# A nanobody at the strand and helices of an Immunity protein 35 domain

A glutamate sat midway along an exposed strand of the target, offering a negative charge right beside backbone groups that a binder's loop could pair with. Helices and loops made up the rest of this site on an Immunity protein 35 domain-containing protein from Actinomycetes.

The target sequence: MPQITYDEARDLVRAQLEPGWTPGTFCLDDRKIVENDTMFVFAVGAREHLVDGDISYAVAGSVPVVYKETGELALLPSVDVGTDPTVTQRPNPDPTLR

The starting binder, a 119-residue nanobody: EVQLLESGGGLVQPGGSLRLSCAASGRISSGWLMAWFRQAPGKERELVSEILGDLRIRYADSVKGRFTISRDNSKNTLYLQMNSLKPEDTAVYYCNAILLSYKGDEEYWGQGTLVTVSS

The predicted pose of the binder on its target:
Amino acid sequence: MPQITYDEARDLVRAQLEPGWTPGTFCLDDRKIVENDTMFVFAVGAREHLVDGDISYAVAGSVPVVYKETGELALLPSVDVGTDPTVTQRPNPDPTLR
Amino acid sequence: EVQLLESGGGLVQPGGSLRLSCAASGRISSGWLMAWFRQAPGKERELVSEILGDLRIRYADSVKGRFTISRDNSKNTLYLQMNSLKPEDTAVYYCNAILLSYKGDEEYWGQGTLVTVSS
Repeated sequence: MPQITYDEARDLVRAQLEPGWTPGTFCLDDRKIVENDTMFVFAVGAREHLVDGDISYAVAGSVPVVYKETGELALLPSVDVGTDPTVTQRPNPDPTLR
Repeated sequence: EVQLLESGGGLVQPGGSLRLSCAASGRISSGWLMAWFRQAPGKERELVSEILGDLRIRYADSVKGRFTISRDNSKNTLYLQMNSLKPEDTAVYYCNAILLSYKGDEEYWGQGTLVTVSS
């Protein structure tokens, strides 16, 4: 079975986290594609923080990832992802920013 | 496989409080969607509250401000703190856990615990 695509993983994360989101307006910040060989990594939060810079909407929390082989959504500690040398990022040529 | 076991139900007077627990056996990670549902006699099962890790919590309008969902990952346990209880909160309360996956979700239910609110 082919691996899940970035767009499919992004759509899963948005579908699961956007309903009932608070505070502010849900935003998946896909201006960068963040991944390694096994998972896609996503930045989510309030649009008011991520786009507008209003720190009162900043959300501390786990990082949603989607595993490429299984399609499973998981939440990882941000420090684990941020210190993982296999995780790379590149500009997204077609971000949705929503 | 996952098994869910609720506890903490009982008889309480209006205005009282109860704390429900759901102990999970098996491997549940913080990425699983966990929830409390309830079913009163003659009514459909309804969502009370749900939690997705530390990123999202939702409540039914009828319980906002009175109920608090929380999760202790070290104990693999889901909680529902129920304050200011009303007779209309009387129901069997069920624990629900879902492994979210693009290839298909896996959903599990507990057996339920009875909460009775009466004067």

Nothing here was measured: the structures were predicted, and every verdict on binding was inferred from them. Residues are numbered sequentially along each chain, without an antibody numbering scheme. A script chose the replacements, and each mutant was compared with the parent sequence, meaning the best design up to that point.

## CDR3 along the strand, CDR2 by the helix

The first mutant was R56K/S101R. In the binder's CDR2, R56 had hydrogen-bonded to the backbone of target Q16 and P19. In CDR3, S101 had bonded to the backbone of target T70 and rested against E72, the strand's glutamate. Compared with the starting design, the pair was predicted to enhance affinity greatly, and it became the parent sequence.

K56 kept the Q16 bond, while R101 lay along target T70, G71 and E72. A positive side chain beside the glutamate plausibly helped, even as several hydrogen bonds disappeared, but neither replacement was tested alone.

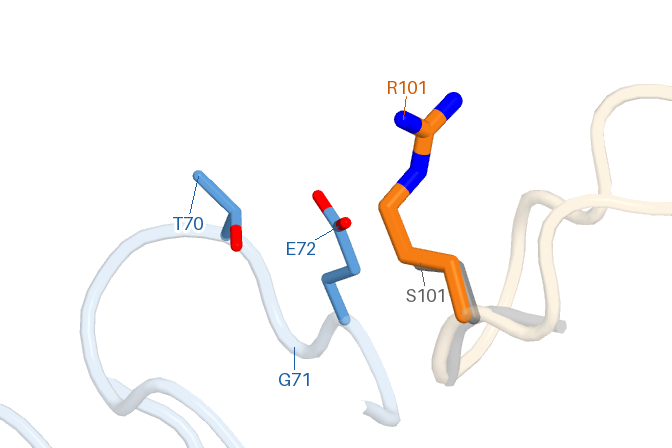
S101R beside target T70, G71 and E72, with the old side chain gray, the new one orange and target residues blue. The close-ups each come from a single predicted structure, whose polar contacts are dashed; only those that persist from model to model count as bonds in the text.

Next came L100I. The binder's L100 had touched target Q16 and paired backbone to backbone with L73. In the model this replacement seemed to help binding, and it was carried forward. I100 kept the pairing and added packing against target L12 and L73. Isoleucine branches close to the backbone and favors extended strands, which may have suited this spot between strand and helix.

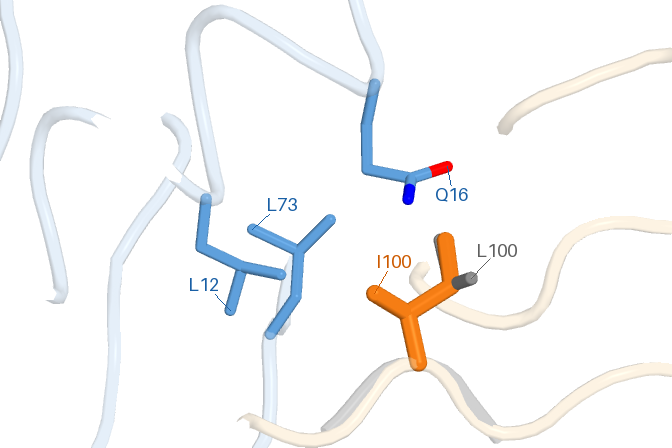
L100I with target L12, Q16 and L73.

Y102F removed a hydroxyl from CDR3. The tyrosine had leaned on target I4 and E8, hydrogen-bonded to E8 and paired with the backbone of G71. When the replacement was introduced, predicted binding was essentially unchanged, and the parent sequence stayed. F102 lost the E8 bond but retained the packing and backbone pairing, and also touched G71. The hydroxyl appeared dispensable.

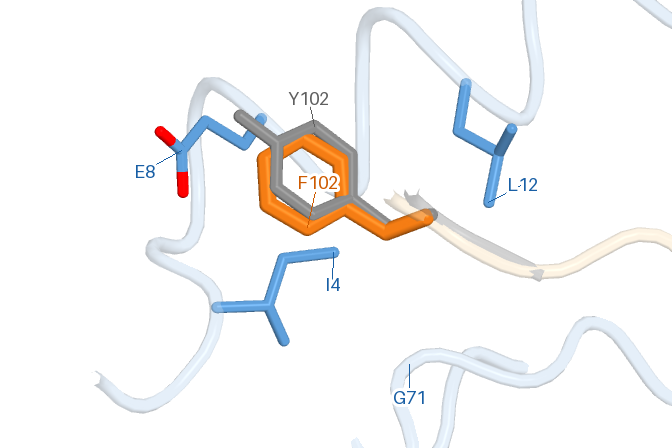
Y102F with target I4, E8, L12 and G71.

## The S62 loop and E72

D54S/L55Y altered neighbors in CDR2. D54 had nestled against target G61 and S62, hydrogen-bonding to both the backbone and side chain of S62, while L55 had contacted L17, P64 and L75. The computed verdict was that the pair weakened binding, so it was dropped.

Y55 reached target W21 and V44 and bonded to the S62 backbone, but S54 made no steady contact. The larger ring may not have made up for the lost aspartate, though the two effects could not be separated.

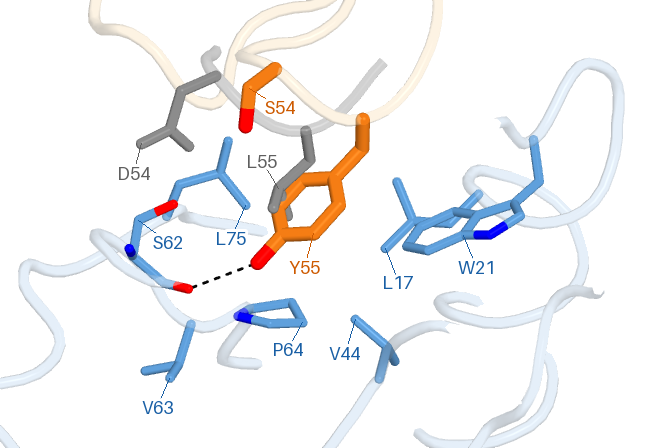
D54S/L55Y with target L17, W21, V44, S62, P64 and L75.

L99R/D105N made CDR3 more positive. L99 had rested on target E72, and D105 had no lasting contact with the target. Relative to the parent sequence, the modelled interaction became stronger, and both replacements were kept.

R99 formed a salt bridge with E72, taking over one that the binder's R101 had been making in the parent sequence. N105 still made no steady contact. Arginine looked a more natural partner for glutamate than leucine, but removing a negative charge at 105 could also have contributed.

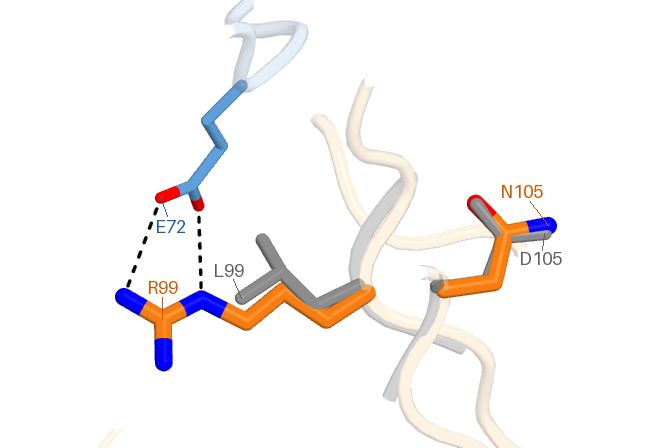
L99R/D105N with target E72.

D54L put a hydrocarbon side chain in place of the aspartate bonded to target S62. It was expected to weaken the complex and was set aside. L54 only grazed target A60 and S62, and the binder's L55 lost contact with G61. Leucine is close to aspartate in size but cannot hydrogen-bond through its side chain, so the loop probably needed the polar group.

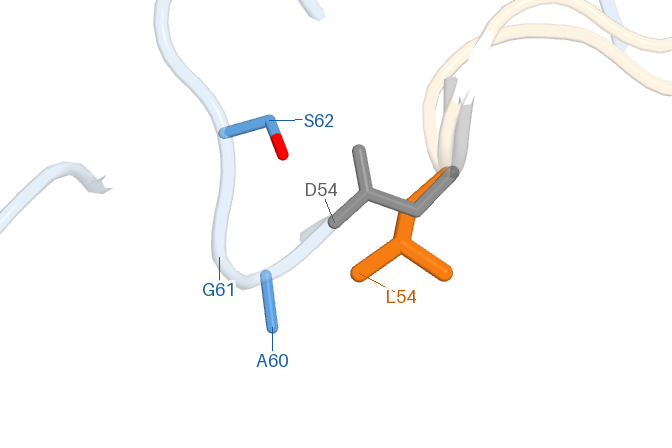
D54L with target A60, G61 and S62.

## Between the Q16 helix and the strand

In R58N/I100F, the binder's R58 had been lying against target P19 and G20, and I100 against L12, Q16 and L73. The pair was predicted to reduce affinity sharply and was discarded.

N58 bonded to the G20 backbone but left P19. F100 held the backbone pairing yet lost L12, and the binder's L55 came away from L17, G61 and P64. A bulky ring at 100 may have shifted the nanobody, although N58 could share the blame.

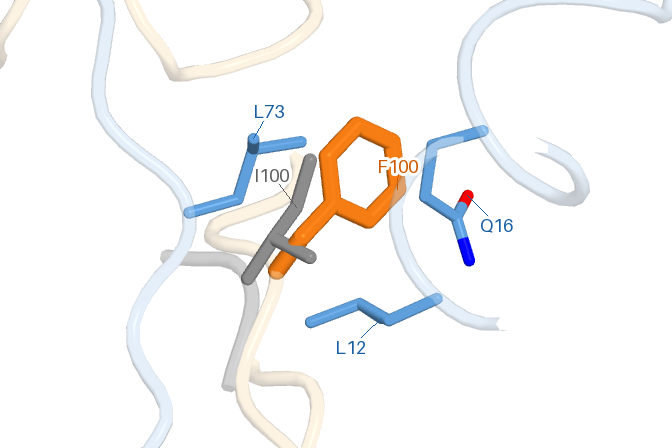
I100F with target L12, Q16 and L73.

I100L/Y102F combined a return to leucine with the phenylalanine seen earlier. I100 had been touching target L12, Q16 and L73, and Y102 had been touching I4 and E8. The combination seemed to hurt predicted binding and was not kept. L100 gave up its packing on L12 and L73, and F102 lacked the E8 bond. Since Y102F alone had been neutral, leucine was the likelier cause, in keeping with the earlier comparison at 100.

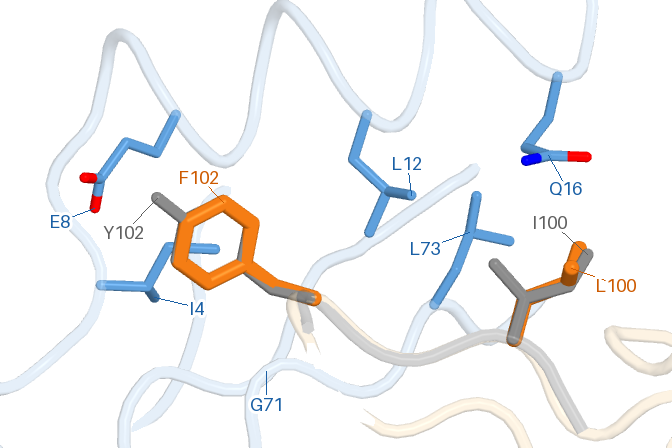
I100L/Y102F with target I4, E8, L12, Q16, G71 and L73.

R101H replaced an arginine that now simply lay against target E72. With histidine introduced, modelled binding was greatly weakened, and the arginine stayed. H101 still touched E72, and the only loss was between the binder's R58 and target P19. The contacts explained little. Histidine is mostly uncharged at neutral pH, so a positive charge near E72 may have mattered even without a salt bridge.

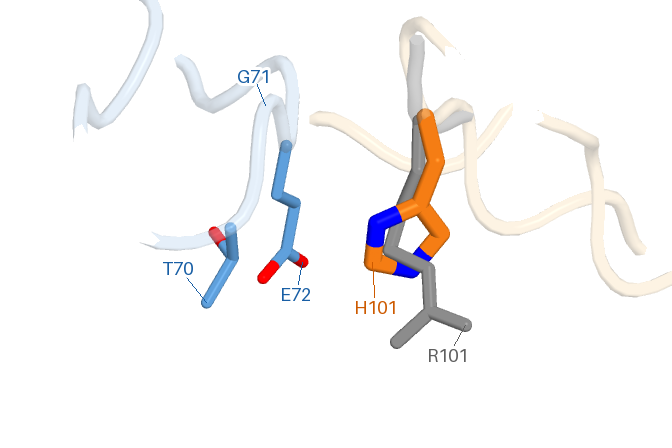
R101H with target T70, G71 and E72.

## The surface around L17 and L75

L55V/K56Q shortened two CDR2 side chains. L55 had sat among target L17, G61, P64 and L75, while K56 had touched L17 and bonded to the backbone of Q16 and P19. The prediction was that this mutant weakened binding considerably, and it went no further.

V55 merely brushed the target, Q56 bonded to the L17 backbone instead, and the binder's R58 lost P19 and G20. Valine was probably too short for this hydrophobic patch, but the missing lysine may have counted too.

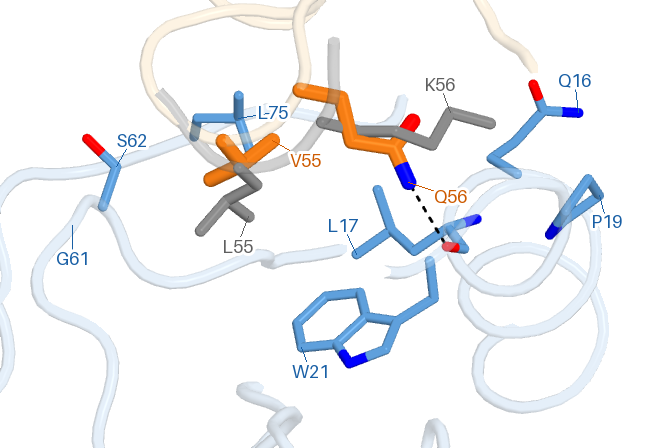
L55V/K56Q with target Q16, L17, P19, G61, S62 and L75.

G31L/I100M changed both CDR1 and CDR3. G31 had been in faint contact with target L73, A74 and L75, close to where I100 met L12, Q16 and L73. The computed interaction was much weaker than that of the parent sequence, which was retained. The mutant could not be placed on the target with confidence, leaving no contacts to interpret. Crowding at the former glycine and the loss of isoleucine's shape were both possible causes.

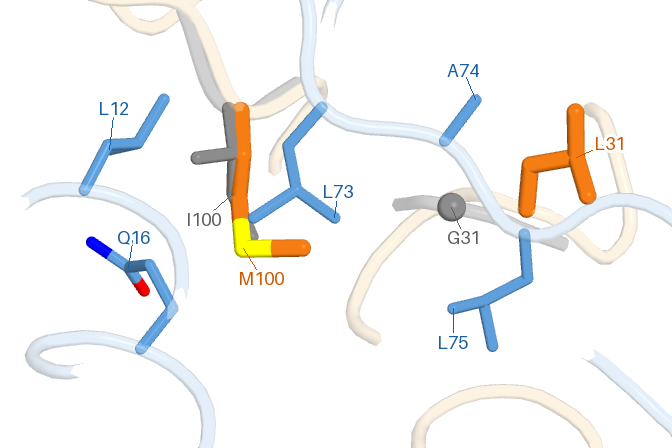
G31L/I100M with target L12, Q16, L73, A74 and L75.

L55Y/Y102T added a ring in CDR2 and removed one from CDR3. L55 had occupied the patch around target L17 and L75, and Y102 had covered I4 and E8. The pair was expected to weaken the complex and was not adopted.

Y55 again reached W21 and V44, while the binder's D54 and K56 lost some packing. T102 kept the G71 backbone pairing and touched L12, but left I4 and E8. Either the lost ring or a disturbed CDR2 could have been responsible.

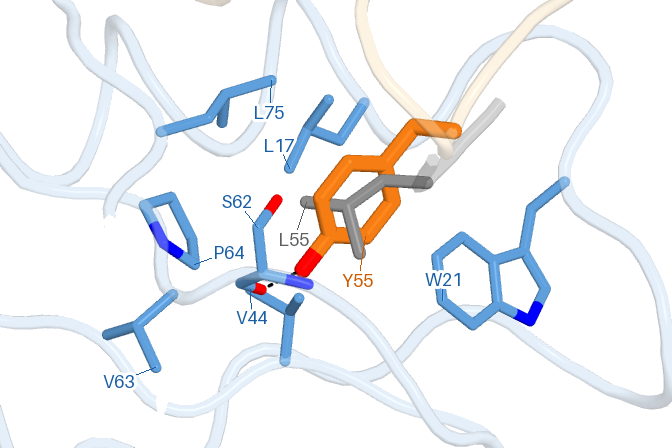
L55Y with target L17, W21, V44, S62, P64 and L75.

L52A/R101L changed the binder's L52, which had pressed against target L17, and R101, which had adjoined E72. This mutant was predicted to reduce affinity substantially and was rejected. A52 hardly reached L17, and the binder's L55 also slipped off it. L101 still touched E72, but without a charge. Both a thinner hydrophobic contact and weaker electrostatic attraction were plausible costs.

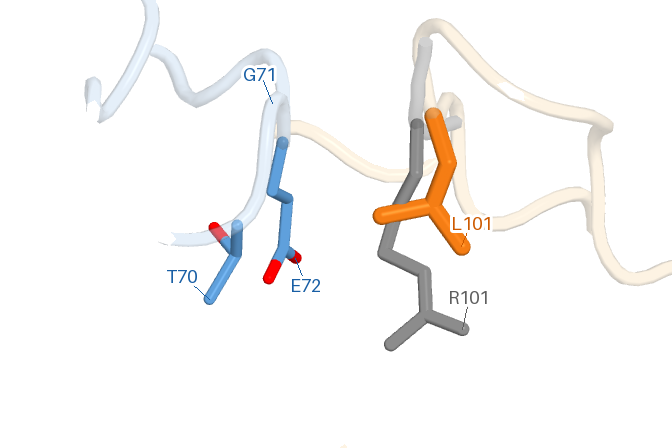
R101L with target T70, G71 and E72.

L55Y/Y102S revisited the leucine on the target's L17 patch and the tyrosine over I4 and E8. In the model it seemed to hurt binding badly, and the parent sequence stood.

Y55 made the same contacts as it had alongside threonine. S102 touched I4 and G71 and kept the backbone pairing, but lost E8, and the binder's K56 lost its bond to P19. Since serine fared worse than threonine with the same partner replacement, side-chain bulk at 102 appeared useful.

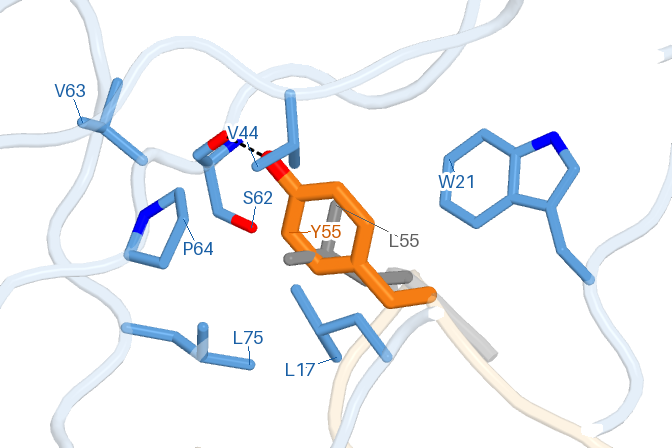
L55Y with target L17, W21, V44, S62, P64 and L75.

## The binder's loops at S62, E72 and L75

D54P returned to the aspartate that gripped target G61 and S62. When proline was introduced, predicted binding was severely weakened, so D54 remained. P54 touched S62 without hydrogen-bonding to it, and the binder's L55, K56 and R58 each lost a contact. Proline restricts the backbone, so it may have distorted CDR2 as well as removing the polar anchor.

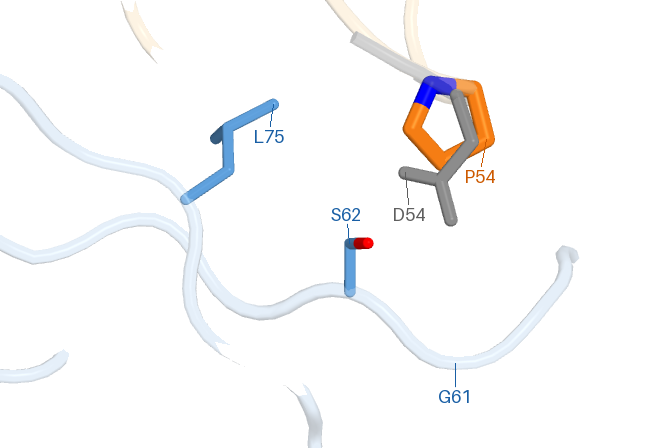
D54P with target G61, S62 and L75.

R99D/I100A replaced the arginine salt-bridged to target E72 and the isoleucine set against L12, Q16 and L73. The computed result was much weaker binding, and the mutant was abandoned. No reliable bound arrangement emerged. Aspartate would be expected to repel E72 and alanine to leave a gap, but their separate effects were unknown.

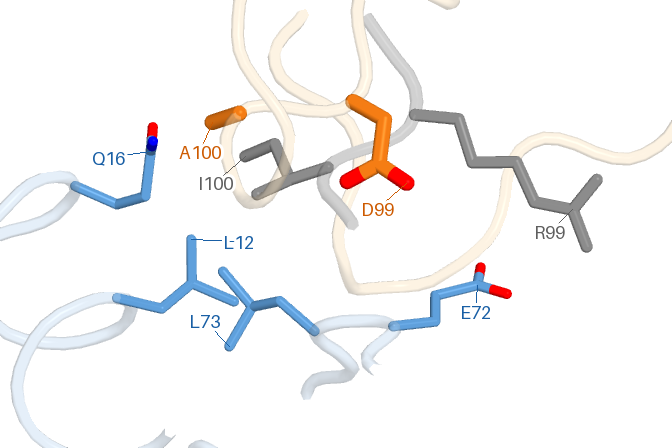
R99D/I100A laid onto the pose of the parent sequence, with target L12, Q16, E72 and L73.

W32P changed a CDR1 tryptophan that only skimmed target E72. Relative to the parent sequence, it made the predicted interaction far weaker and was not kept. P32 had no steady target contact, and the binder's R99 lost its packing on E72. The tryptophan's own contact seemed too small to explain this. It may have supported the neighboring loops, or proline may have bent CDR1 unfavorably.

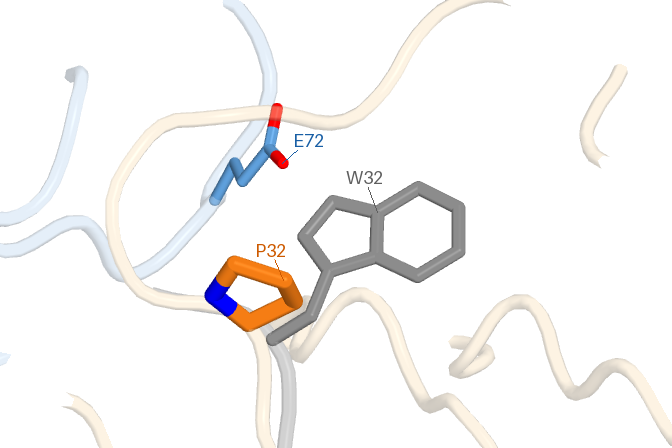
W32P with target E72.

S30F replaced a CDR1 serine hydrogen-bonded to the backbone of target L75. It was expected to leave the complex about as stable as before, so the parent sequence stayed. F30 lay against L75 instead, apparently trading a hydrogen bond for hydrophobic contact of similar value.

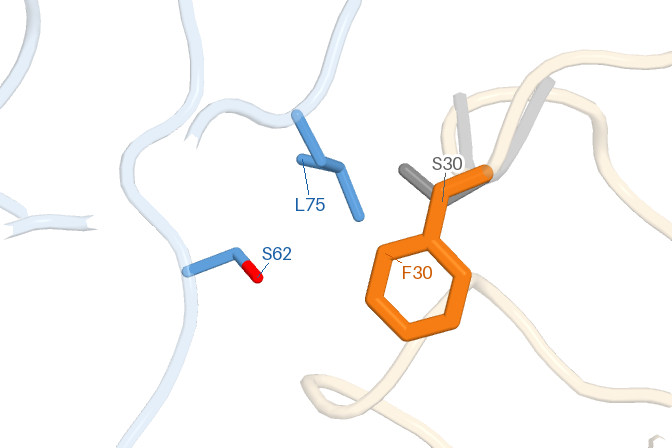
S30F with target S62 and L75.

D54A/R101N removed the aspartate bonded to target S62 and the arginine beside E72. Compared with the parent sequence, it was predicted to reduce affinity greatly and was dropped.

A54 made no steady contact. N101 bonded to the T70 backbone and touched G71 and E72, while the binder's K103 regained target E69 and T70. These additions apparently did not offset the losses, consistent with the earlier single replacements at both positions.

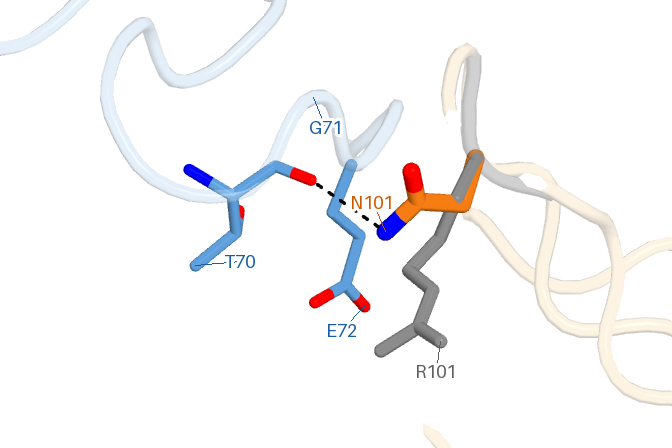
R101N with target T70, G71 and E72.

## What the target wants from a binder

The best design carried R56K, L99R, L100I, S101R and D105N. It was predicted to bind far better than the starting nanobody, with a confidently modelled interface.

Its sequence: EVQLLESGGGLVQPGGSLRLSCAASGRISSGWLMAWFRQAPGKERELVSEILGDLKIRYADSVKGRFTISRDNSKNTLYLQMNSLKPEDTAVYYCNAIRIRYKGNEEYWGQGTLVTVSS

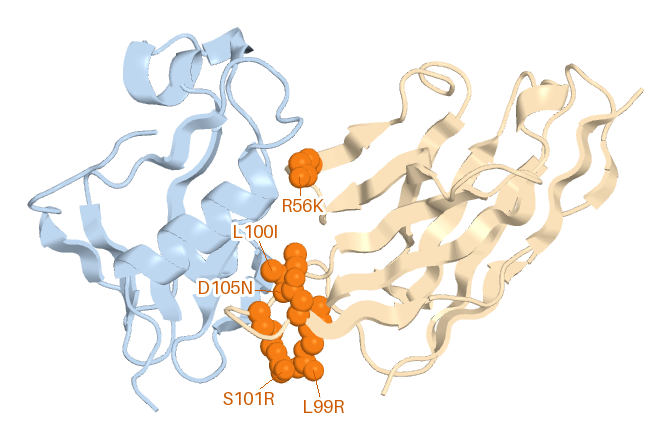
The final complex, with the target pale blue, the binder pale orange and the side chains that differ from the start as orange spheres.

The predictions favored a CDR3 that paired with the target's strand, through the backbone of binder position 100 at L73 and position 102 at G71. Isoleucine suited 100, where it reached target L12 as leucine did not. Arginines at 99 and 101 complemented E72, with the evidence for 101 the more direct. At 102, either tyrosine or phenylalanine served to cover target I4 and E8.

In CDR2, the models favored aspartate at 54 for its hydrogen bonds to target S62, and every mutant lacking it did worse. Leucines at 52 and 55 covered the surface around target L17, while K56 and R58 met the stretch from Q16 to G20. Those residues were only changed in pairs, so their individual importance was less certain. In CDR1, position 30 accepted serine or phenylalanine.

The predictions argued against proline at 32 or 54, a nonpolar side chain at 54 and loss of the arginine at 101. More tentatively, they disfavored a negative charge facing E72, small side chains at 102, and either valine or tyrosine at 55. Extra contacts alone were a poor guide: tyrosine at 55 reached more of the target, yet every mutant carrying it was predicted to bind less well.